Student: The target is trans-2,3-dihydro-3-hydroxyanthranilate isomerase from Actinomycetota: MRVDIAWWDLDGTSATIDALRTHLRDGAAGPWAEVPGLRLKFWMADRDRNRWGAVMLWENDRPAELPPNLAAGLIGHPPNHRMSFEIEATVEGRYSHPGLDGLGPALET

The starting antibody Fv, numbered sequentially along each chain, is: VH: QITLKESGPTLVKPTQTLTLTCTVSGFSLTKYYVNWIRQPPGKALEWLGVIYFLGLTDYNAAFMSRLTITKDNSKNQVVLTMNNMDPVDTATYYCARTSPWSVSLNFDYWGQGTLVTVSS VL: DIQMTQSPSSLSASVGDRVTITCKASQDISNFLAWYQQKPGKAPKLLIYDARARYTGVPDRFSGSGYGTDFTFTISSLQPEDIATYFCQQTGGTTKTFGQGTKLEIK

Predicted structure:
Amino acid sequence: MRVDIAWWDLDGTSATIDALRTHLRDGAAGPWAEVPGLRLKFWMADRDRNRWGAVMLWENDRPAELPPNLAAGLIGHPPNHRMSFEIEATVEGRYSHPGLDGLGPALET
Amino acid sequence: QITLKESGPTLVKPTQTLTLTCTVSGFSLTKYYVNWIRQPPGKALEWLGVIYFLGLTDYNAAFMSRLTITKDNSKNQVVLTMNNMDPVDTATYYCARTSPWSVSLNFDYWGQGTLVTVSS
Amino acid sequence: DIQMTQSPSSLSASVGDRVTITCKASQDISNFLAWYQQKPGKAPKLLIYDARARYTGVPDRFSGSGYGTDFTFTISSLQPEDIATYFCQQTGGTTKTFGQGTKLEIK
């Protein structure tokens, strides 16, 4: 199992966290549900540092082809910061019940 | 079928400007990045730069003062312009595709390359 | 820029041999390393991405391993069609850099 972490520094770009959130609301998350081996993807933001990113949890190695990264299209370049780790252990917390799908201010109405 | 093909002059004189065109097929320049890479005879590959979806570019700092990459999405063309050519710039020049969906950012498809000789 | 030091520069082996090539990065690149095969007069071809993942259609005799700075590429049983130059590439930085390559020959 592997975790990928990637984010942008949005300073100096025309992209904003609010625009990227709207992009997710308009359906950009949907294609990721079809990706083989993807266990979980969540998007994250840091308004104080003006950062946008995502974390992806893979059962195995990442596939060669993935859904369009439409955030890269809006921002105009790939993530400034990219990291990948082997997952050594997981534990399910008290609040990790069914219903994690579609949560967060970008996807909630 | 995904293809990239480099075209342009094969002989350039010192101080002249090199212009190479990469013509792509089987994918859209609005959805993939295109890189330029060169290989001097008997030497390692050197990454020159990339053009992104919206026309933003990143260049290798060693070349950025004389390098411009542009594109025309409707013509499926990416153009490399390199000023003030010198005999050390003699190399095979490649264009190559990056899938922006991949966090890997590797080069999945390459053109066959074109040899550019810089000499008097 | 991140420098890639590849070894050996050339290698001779017999059909059926195990072949190993190494790359060392000057700084931590996580798993953002690719391996390419380049046959004489041909464009490079992607074999391995993310240090160990085989690209589509690549035979399983080709494998990669490593994380951080030290990476290894292996051909488990050398075939005649594997005569080529092999090189690594880091994609962890904005500027992409390549190893010098390893010329592989059959004895």
């Amino acid at each position: 199992m592997r975790v990928d972490i990637a984010w942008w520094d949005l300073d100096g770009t025309s992209a904003t966290i609010d625009a990227l959130r709207t992009h997710l609301r308009d359906g950009a998350a949907g294609p990721w549900a079809e990706v083989p081996g993807l266990r979980l993807k969540f998007w994250m933001a840091d308004r104080d540092r003006n950062r946008w990113g995502a974390v992806m949890l893979w059962e195995n190695d990442r596939p060669a082809e993935l859904p369009p990264n439409l955030a890269a299209g809006l921002i105009g370049h790939p993530p400034n910061h990219r990291m990948s780790f082997e997952i050594e252990a997981t534990v399910e917390g008290r609040y990790s019940h069914p219903g994690l799908d579609g949560l967060g201010p970008a996807l909630e109405t | 079928q995904i293809t990239l093909k480099e075209s342009g002059p094969t002989l350039v004189k010192p101080t002249q400007t090199l212009t190479l065109t990469c013509t792509v097929s089987g994918f859209s320049l609005t959805k993939y990045y295109v890189n330029w890479i060169r290989q001097p005879p008997g030497k390692a590959l050197e990454w020159l730069g990339v053009i992104y979806f919206l026309g933003l570019t990143d260049y290798n700092a060693a070349f950025m003062s004389r390098l411009t990459i542009t594109k025309d999405n409707s013509k499926n063309q990416v153009v490399l312009t390199m000023n003030n050519m010198d005999p050390v710039d003699t190399a095979t020049y490649y264009c190559a595709r990056t899938s922006p969906w991949s966090v890997s950012l590797n080069f999945d498809y390459w053109g066959q390359g074109t040899l550019v000789t810089v000499s008097s | 820029d991140i420098q890639m030091t590849q070894s050996p520069s050339s290698l001779s082996a017999s059909v059926g041999d195990r072949v190993t090539i190494t790359c060392k990065a000057s700084q931590d690149i996580s798993n953002f390393l690719a391996w390419y095969q380049q046959k004489p007069g041909k464009a490079p071809k992607l074999l391995i991405y993310d240090a160990r993942a085989r690209y589509t259609g690549v035979p399983d005799r080709f494998s990669g391993s490593g994380y951080g700075t030290d990476f290894t590429f292996t051909i488990s049983s050398l075939q005649p069609e594997d005569i080529a130059t092999y090189f690594c590439q880091q994609t962890g930085g904005t500027t992409k850099t390549f190893g010098q390559g390893t010329k592989l020959e059959i004895k």

Tutor: Every structure and binding change here is a computed prediction, unchecked by experiment.

Student: How does light-chain S30R+G92L fare?

Tutor: It scores far below the start. Light-chain S30 in CDR-L1 only grazes target M83 and S84, and G92 in CDR-L3 grazes target R82. The mutant cannot be placed reliably on the target. Larger side chains may crowd this strand, but neither mutation can be blamed individually.

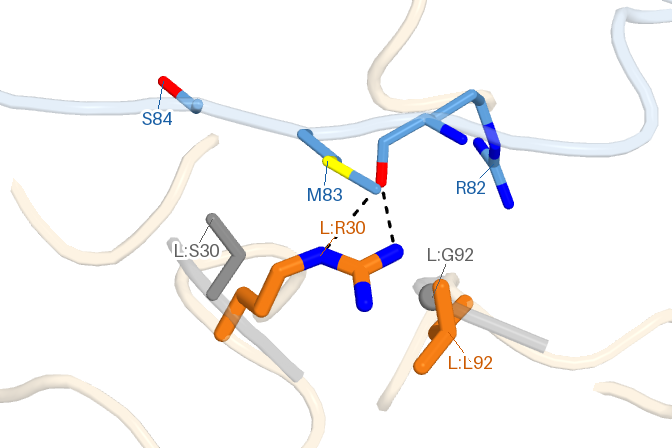
Light-chain S30R+G92L near target R82, M83 and S84, with old side chains gray, new ones orange and target residues blue. Each close-up shows one of several predicted models, with close polar atoms joined by dashes; the text follows the consensus of the predictions, so the two can differ.

Student: What about heavy-chain Y33N?

Tutor: This also scores far below the start. The CDR-H1 tyrosine rests against target P78, whereas asparagine yields no dependable binding geometry. A proline ring offers a nonpolar surface, which a short polar amide probably covers poorly.

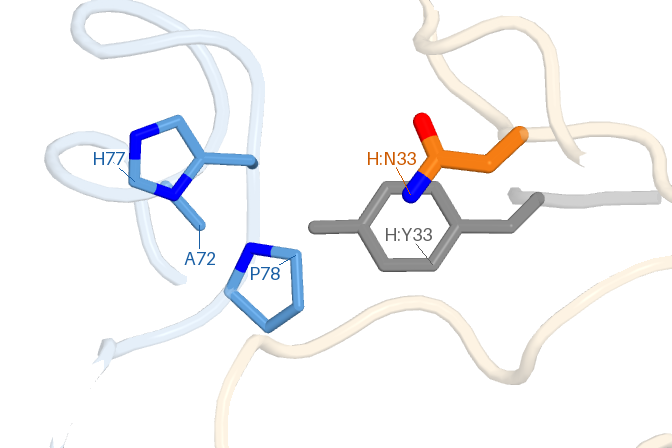
Heavy-chain Y33N with target A72, H77 and P78.

Student: And light-chain R52Y?

Tutor: It scores below the start. This CDR-L2 arginine forms salt bridges with target D61 and E86, although it lies near the target's positive R2. The mutant's placement is uncertain. Tyrosine cannot supply those bridges, which suggests they outweigh the nearby repulsion.

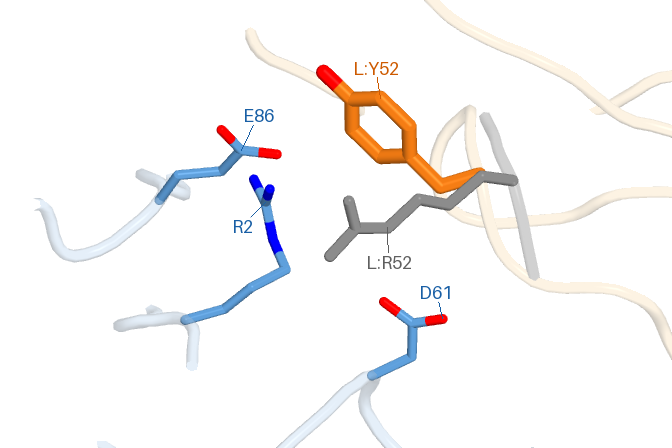
Light-chain R52Y with target R2, D61 and E86.

Student: What does heavy-chain Y33L do?

Tutor: It scores about level with the start, which remains the running best. Leucine keeps the contact with target P78. Elsewhere, heavy-chain F53 gains target G76 and heavy-chain W101 loses target L66. Set beside asparagine, this suggests that nonpolar cover for the proline matters.

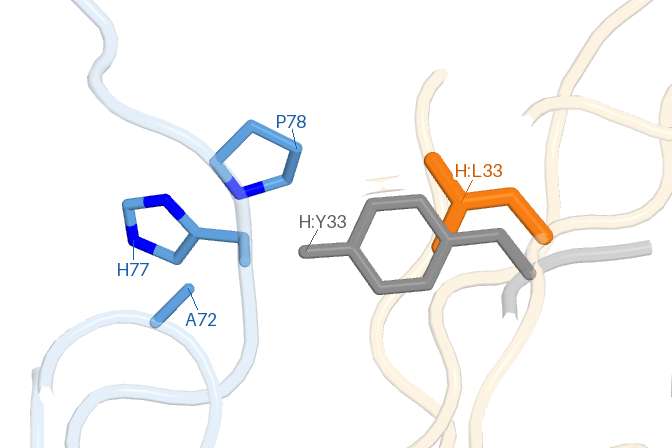
Heavy-chain Y33L beside target A72, H77 and P78.

Student: How about heavy-chain L54G?

Tutor: There is little change, so leucine stays. In CDR-H2 it leans on target G76, while glycine makes no lasting contact. Removing a whole side chain at no clear cost implies that this contact contributes little.

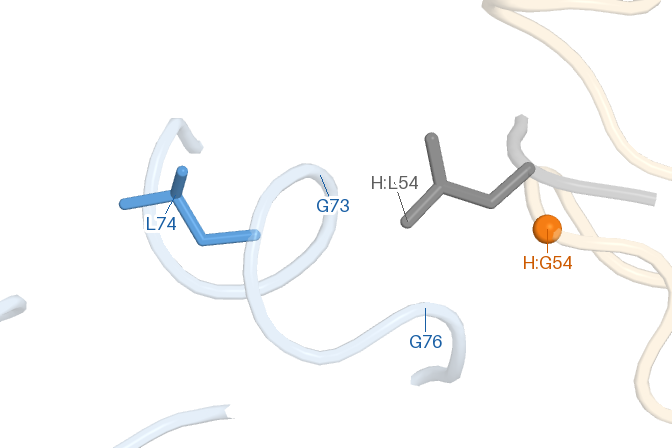
Heavy-chain L54G with target G73, L74 and G76.

Student: What happens with heavy-chain W101D?

Tutor: The mutant scores above the start and becomes the running best. The CDR-H3 tryptophan lies across target L66, P67 and P68. Aspartate keeps only L66, but neighbouring heavy-chain S102 gains a hydrogen bond to target N69. A smaller residue may let the loop settle differently, and an acid may suit the nearby target R62.

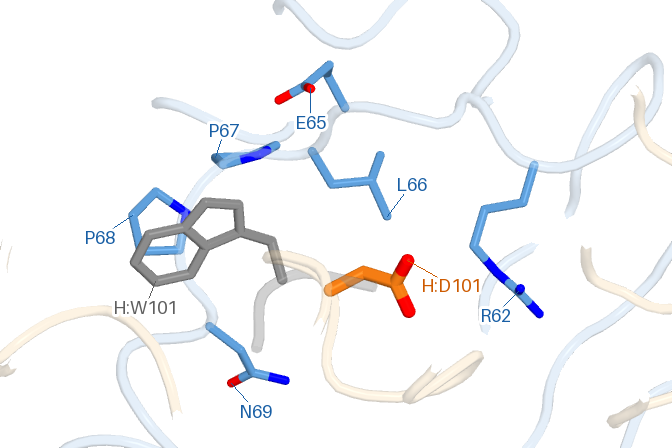
Heavy-chain W101D with target R62 and the loop from E65 to N69.

Student: And heavy-chain S102E on top of that?

Tutor: It scores on a par with the running best and is not kept. Glutamate still touches target N69 but lacks serine's hydrogen bond to it and its contact with target P79. Heavy-chain D101 gains contact with target R62, so the gains and losses may cancel.

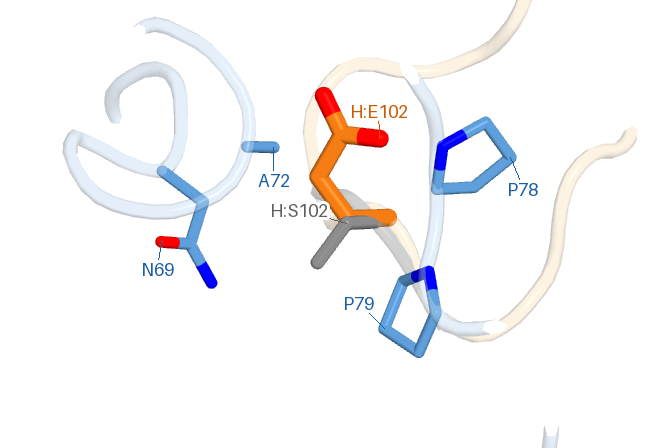
Heavy-chain S102E with target N69, A72, P78 and P79.

Student: Where does heavy-chain F53L land?

Tutor: Above the running best, so it is carried forward with W101D. In CDR-H2, phenylalanine sits against A72 and G73 of a target helix. Leucine instead meets target G76, and their backbones form a hydrogen bond. Heavy-chain V103 also reaches target D4, though heavy-chain S102 loses its bond to target N69. The smaller side chain plausibly lets the backbones approach each other.

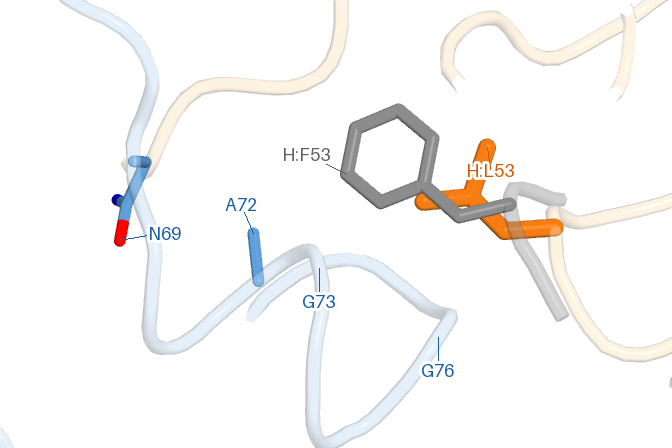
Heavy-chain F53L with target N69, A72, G73 and G76.

Student: What about heavy-chain D101E?

Tutor: The two score about the same, and aspartate stays. In the running best it only brushes target R62, N69 and P79, while the longer glutamate reaches target P68. Heavy-chain V103 trades packing against target D4 for target R82. Either acid seems acceptable here.

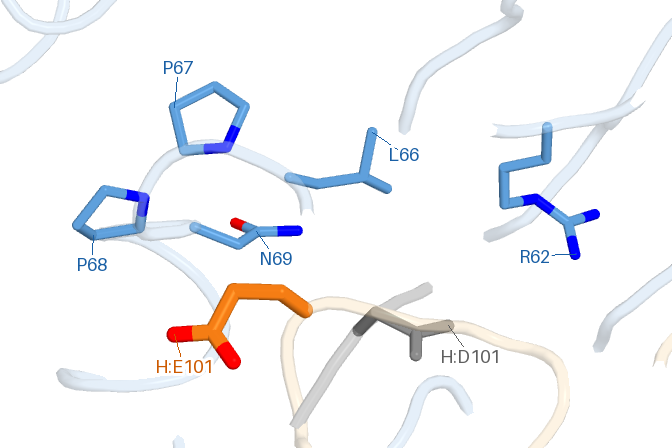
Heavy-chain D101E with target R62, L66, P67, P68 and N69.

Student: And heavy-chain S102D?

Tutor: It comes out level and is set aside. Serine now makes only glancing contacts, whereas aspartate settles against target P79. Heavy-chain K31 and D101 gain contacts with target P68 and R62, respectively. These additions bring no clear predicted benefit, and the contacts do not explain why.

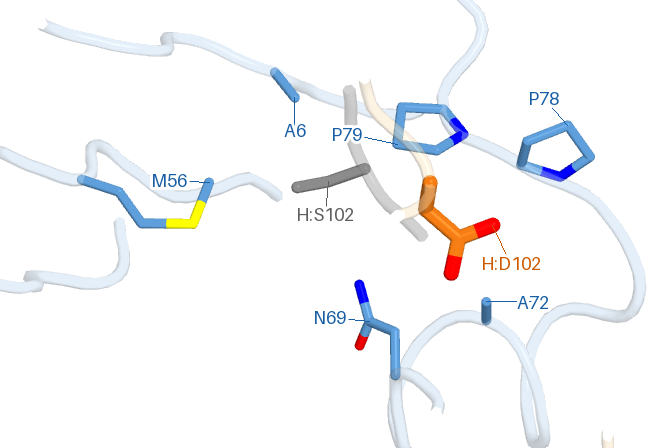
Heavy-chain S102D with target A6, M56, N69, A72, P78 and P79.

Student: How does light-chain F32I do?

Tutor: It scores below the running best. The CDR-L1 phenylalanine spreads over target R82, M83 and S84, but isoleucine scarcely reaches R82. A broad, flat ring probably covers this strand better than a short branched chain. A new contact between heavy-chain D101 and target P68 apparently does not compensate.

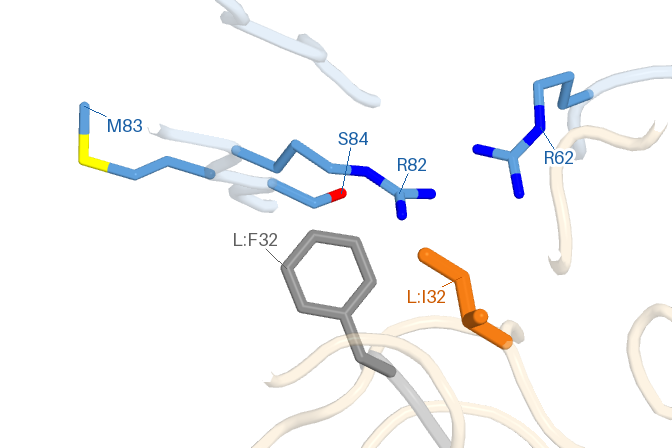
Light-chain F32I with target R62, R82, M83 and S84.

Student: What comes of heavy-chain S102E+V103I?

Tutor: This pair scores above the running best, and both mutations are carried forward. Glutamate lies against target N69, A72 and P79, where serine made little contact. Isoleucine retains valine's contact with target D4 and backbone hydrogen bond to target R82, and adds target M56 and R62. Heavy-chain K31 and D101 also pick up target P68 and R62, respectively. Isoleucine's extra carbon may fill spare room, but the earlier S102E mutant lacked F53L, so neither mutation can take sole credit.

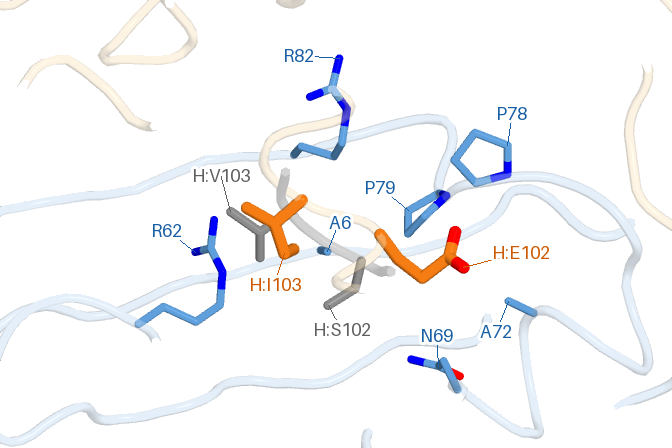
Heavy-chain S102E+V103I with target A6, R62, N69, A72, P78, P79 and R82.

Student: What about heavy-chain Y52H?

Tutor: Histidine scores below the running best. Like the CDR-H2 tyrosine, it touches target H77 and P78, but heavy-chain E102 loses target P79 and heavy-chain I103 loses target D4. The larger ring may help hold the target in register with CDR-H3.

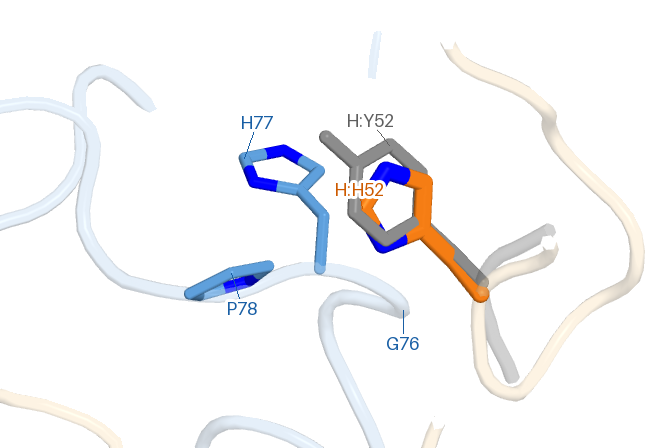
Heavy-chain Y52H with target G76, H77 and P78.

Student: And heavy-chain Y52Q?

Tutor: That too scores below the running best. Glutamine keeps target H77 but loses P78. Heavy-chain I103 parts from target D4 and M56, and light-chain G92 loses a backbone hydrogen bond to target R82. Both replacements point to a need for tyrosine's broad aromatic face.

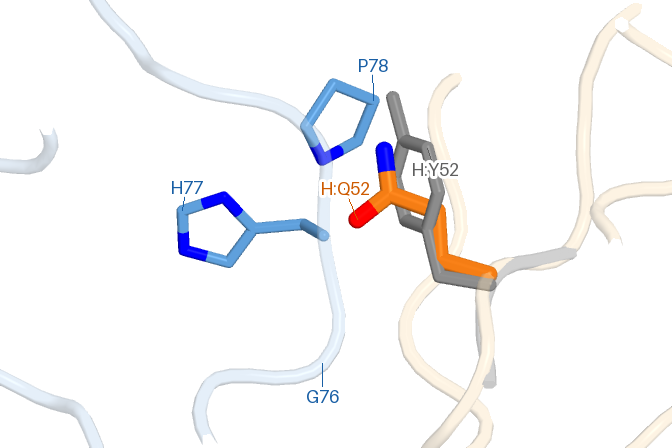
Heavy-chain Y52Q beside target G76, H77 and P78.

Student: How does heavy-chain Y33M compare?

Tutor: It falls below the running best, where tyrosine now touches target H77 and P78 and hydrogen-bonds to the H77 backbone. Methionine keeps only P78, and heavy-chain L53 loses its packing and backbone bond with target G76. Leucine was tolerated at heavy-chain 33 before tyrosine made that hydrogen bond, so nonpolar cover alone may no longer suffice.

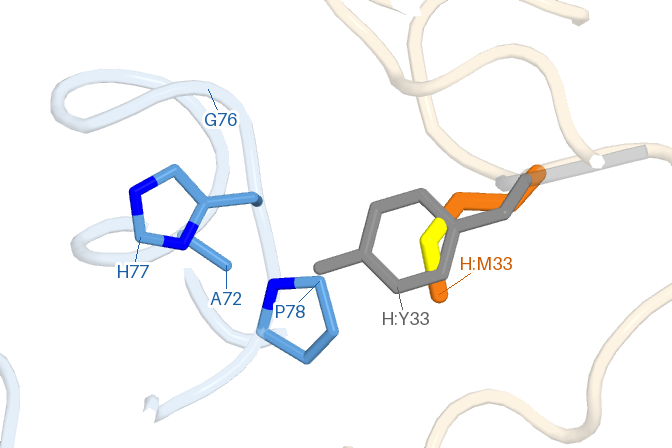
Heavy-chain Y33M with target A72, G76, H77 and P78.

Student: What does heavy-chain E102D give?

Tutor: Roughly a tie, so glutamate stays. Aspartate keeps target P79, adds P78 and hydrogen-bonds to N69, but gives up A72. Heavy-chain S104 gains a hydrogen bond to target R62, while heavy-chain K31 and I103 lose target P68 and D4, respectively. It looks like an even exchange.

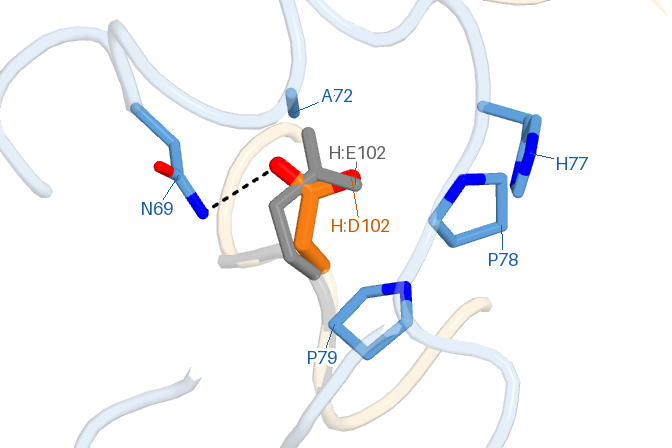
Heavy-chain E102D with target N69, A72, H77, P78 and P79.

Student: And heavy-chain K31I?

Tutor: It scores level with the running best, and lysine is retained. Both residues touch target P68 from CDR-H1, which suggests that a hydrocarbon surface is enough and the charge matters little.

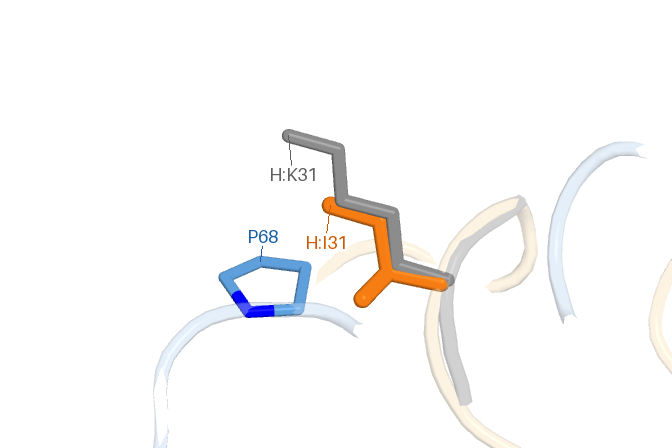
Heavy-chain K31I with target P68.

Student: Which design is best overall?

Tutor: Heavy-chain F53L+W101D+S102E+V103I, with the light chain unchanged. It scores far above the start, and its interface is predicted with moderate confidence. Its sequence is: VH: QITLKESGPTLVKPTQTLTLTCTVSGFSLTKYYVNWIRQPPGKALEWLGVIYLLGLTDYNAAFMSRLTITKDNSKNQVVLTMNNMDPVDTATYYCARTSPDEISLNFDYWGQGTLVTVSS VL: DIQMTQSPSSLSASVGDRVTITCKASQDISNFLAWYQQKPGKAPKLLIYDARARYTGVPDRFSGSGYGTDFTFTISSLQPEDIATYFCQQTGGTTKTFGQGTKLEIK

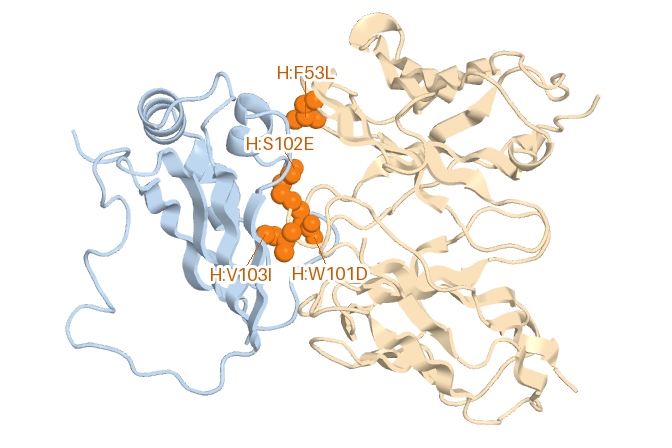
The whole final complex, with the target pale blue, the binder pale orange and side chains that differ from the start as orange spheres.

Student: So what does this target want from a binder?

Tutor: The predictions favor tyrosines at heavy-chain 33 and 52 against target H77 and P78, with leucine at heavy-chain 53, whose backbone bonds to target G76. In CDR-H3 they favor an acid over tryptophan at 101, near target R62. They also favor glutamate at 102 together with isoleucine at 103, which reaches target D4, M56 and R62, though aspartate serves about as well at 102.

On the light chain, they favor an aromatic ring at 32 over target R82 and M83, and arginine at 52 to pair with target D61 and E86. Heavy-chain 31 and 54 appear more forgiving. The changes to avoid, by these predictions, are asparagine or methionine at heavy-chain 33, smaller polar residues at heavy-chain 52, losing that light-chain ring or positive charge, and enlarging light-chain 30 and 92 together.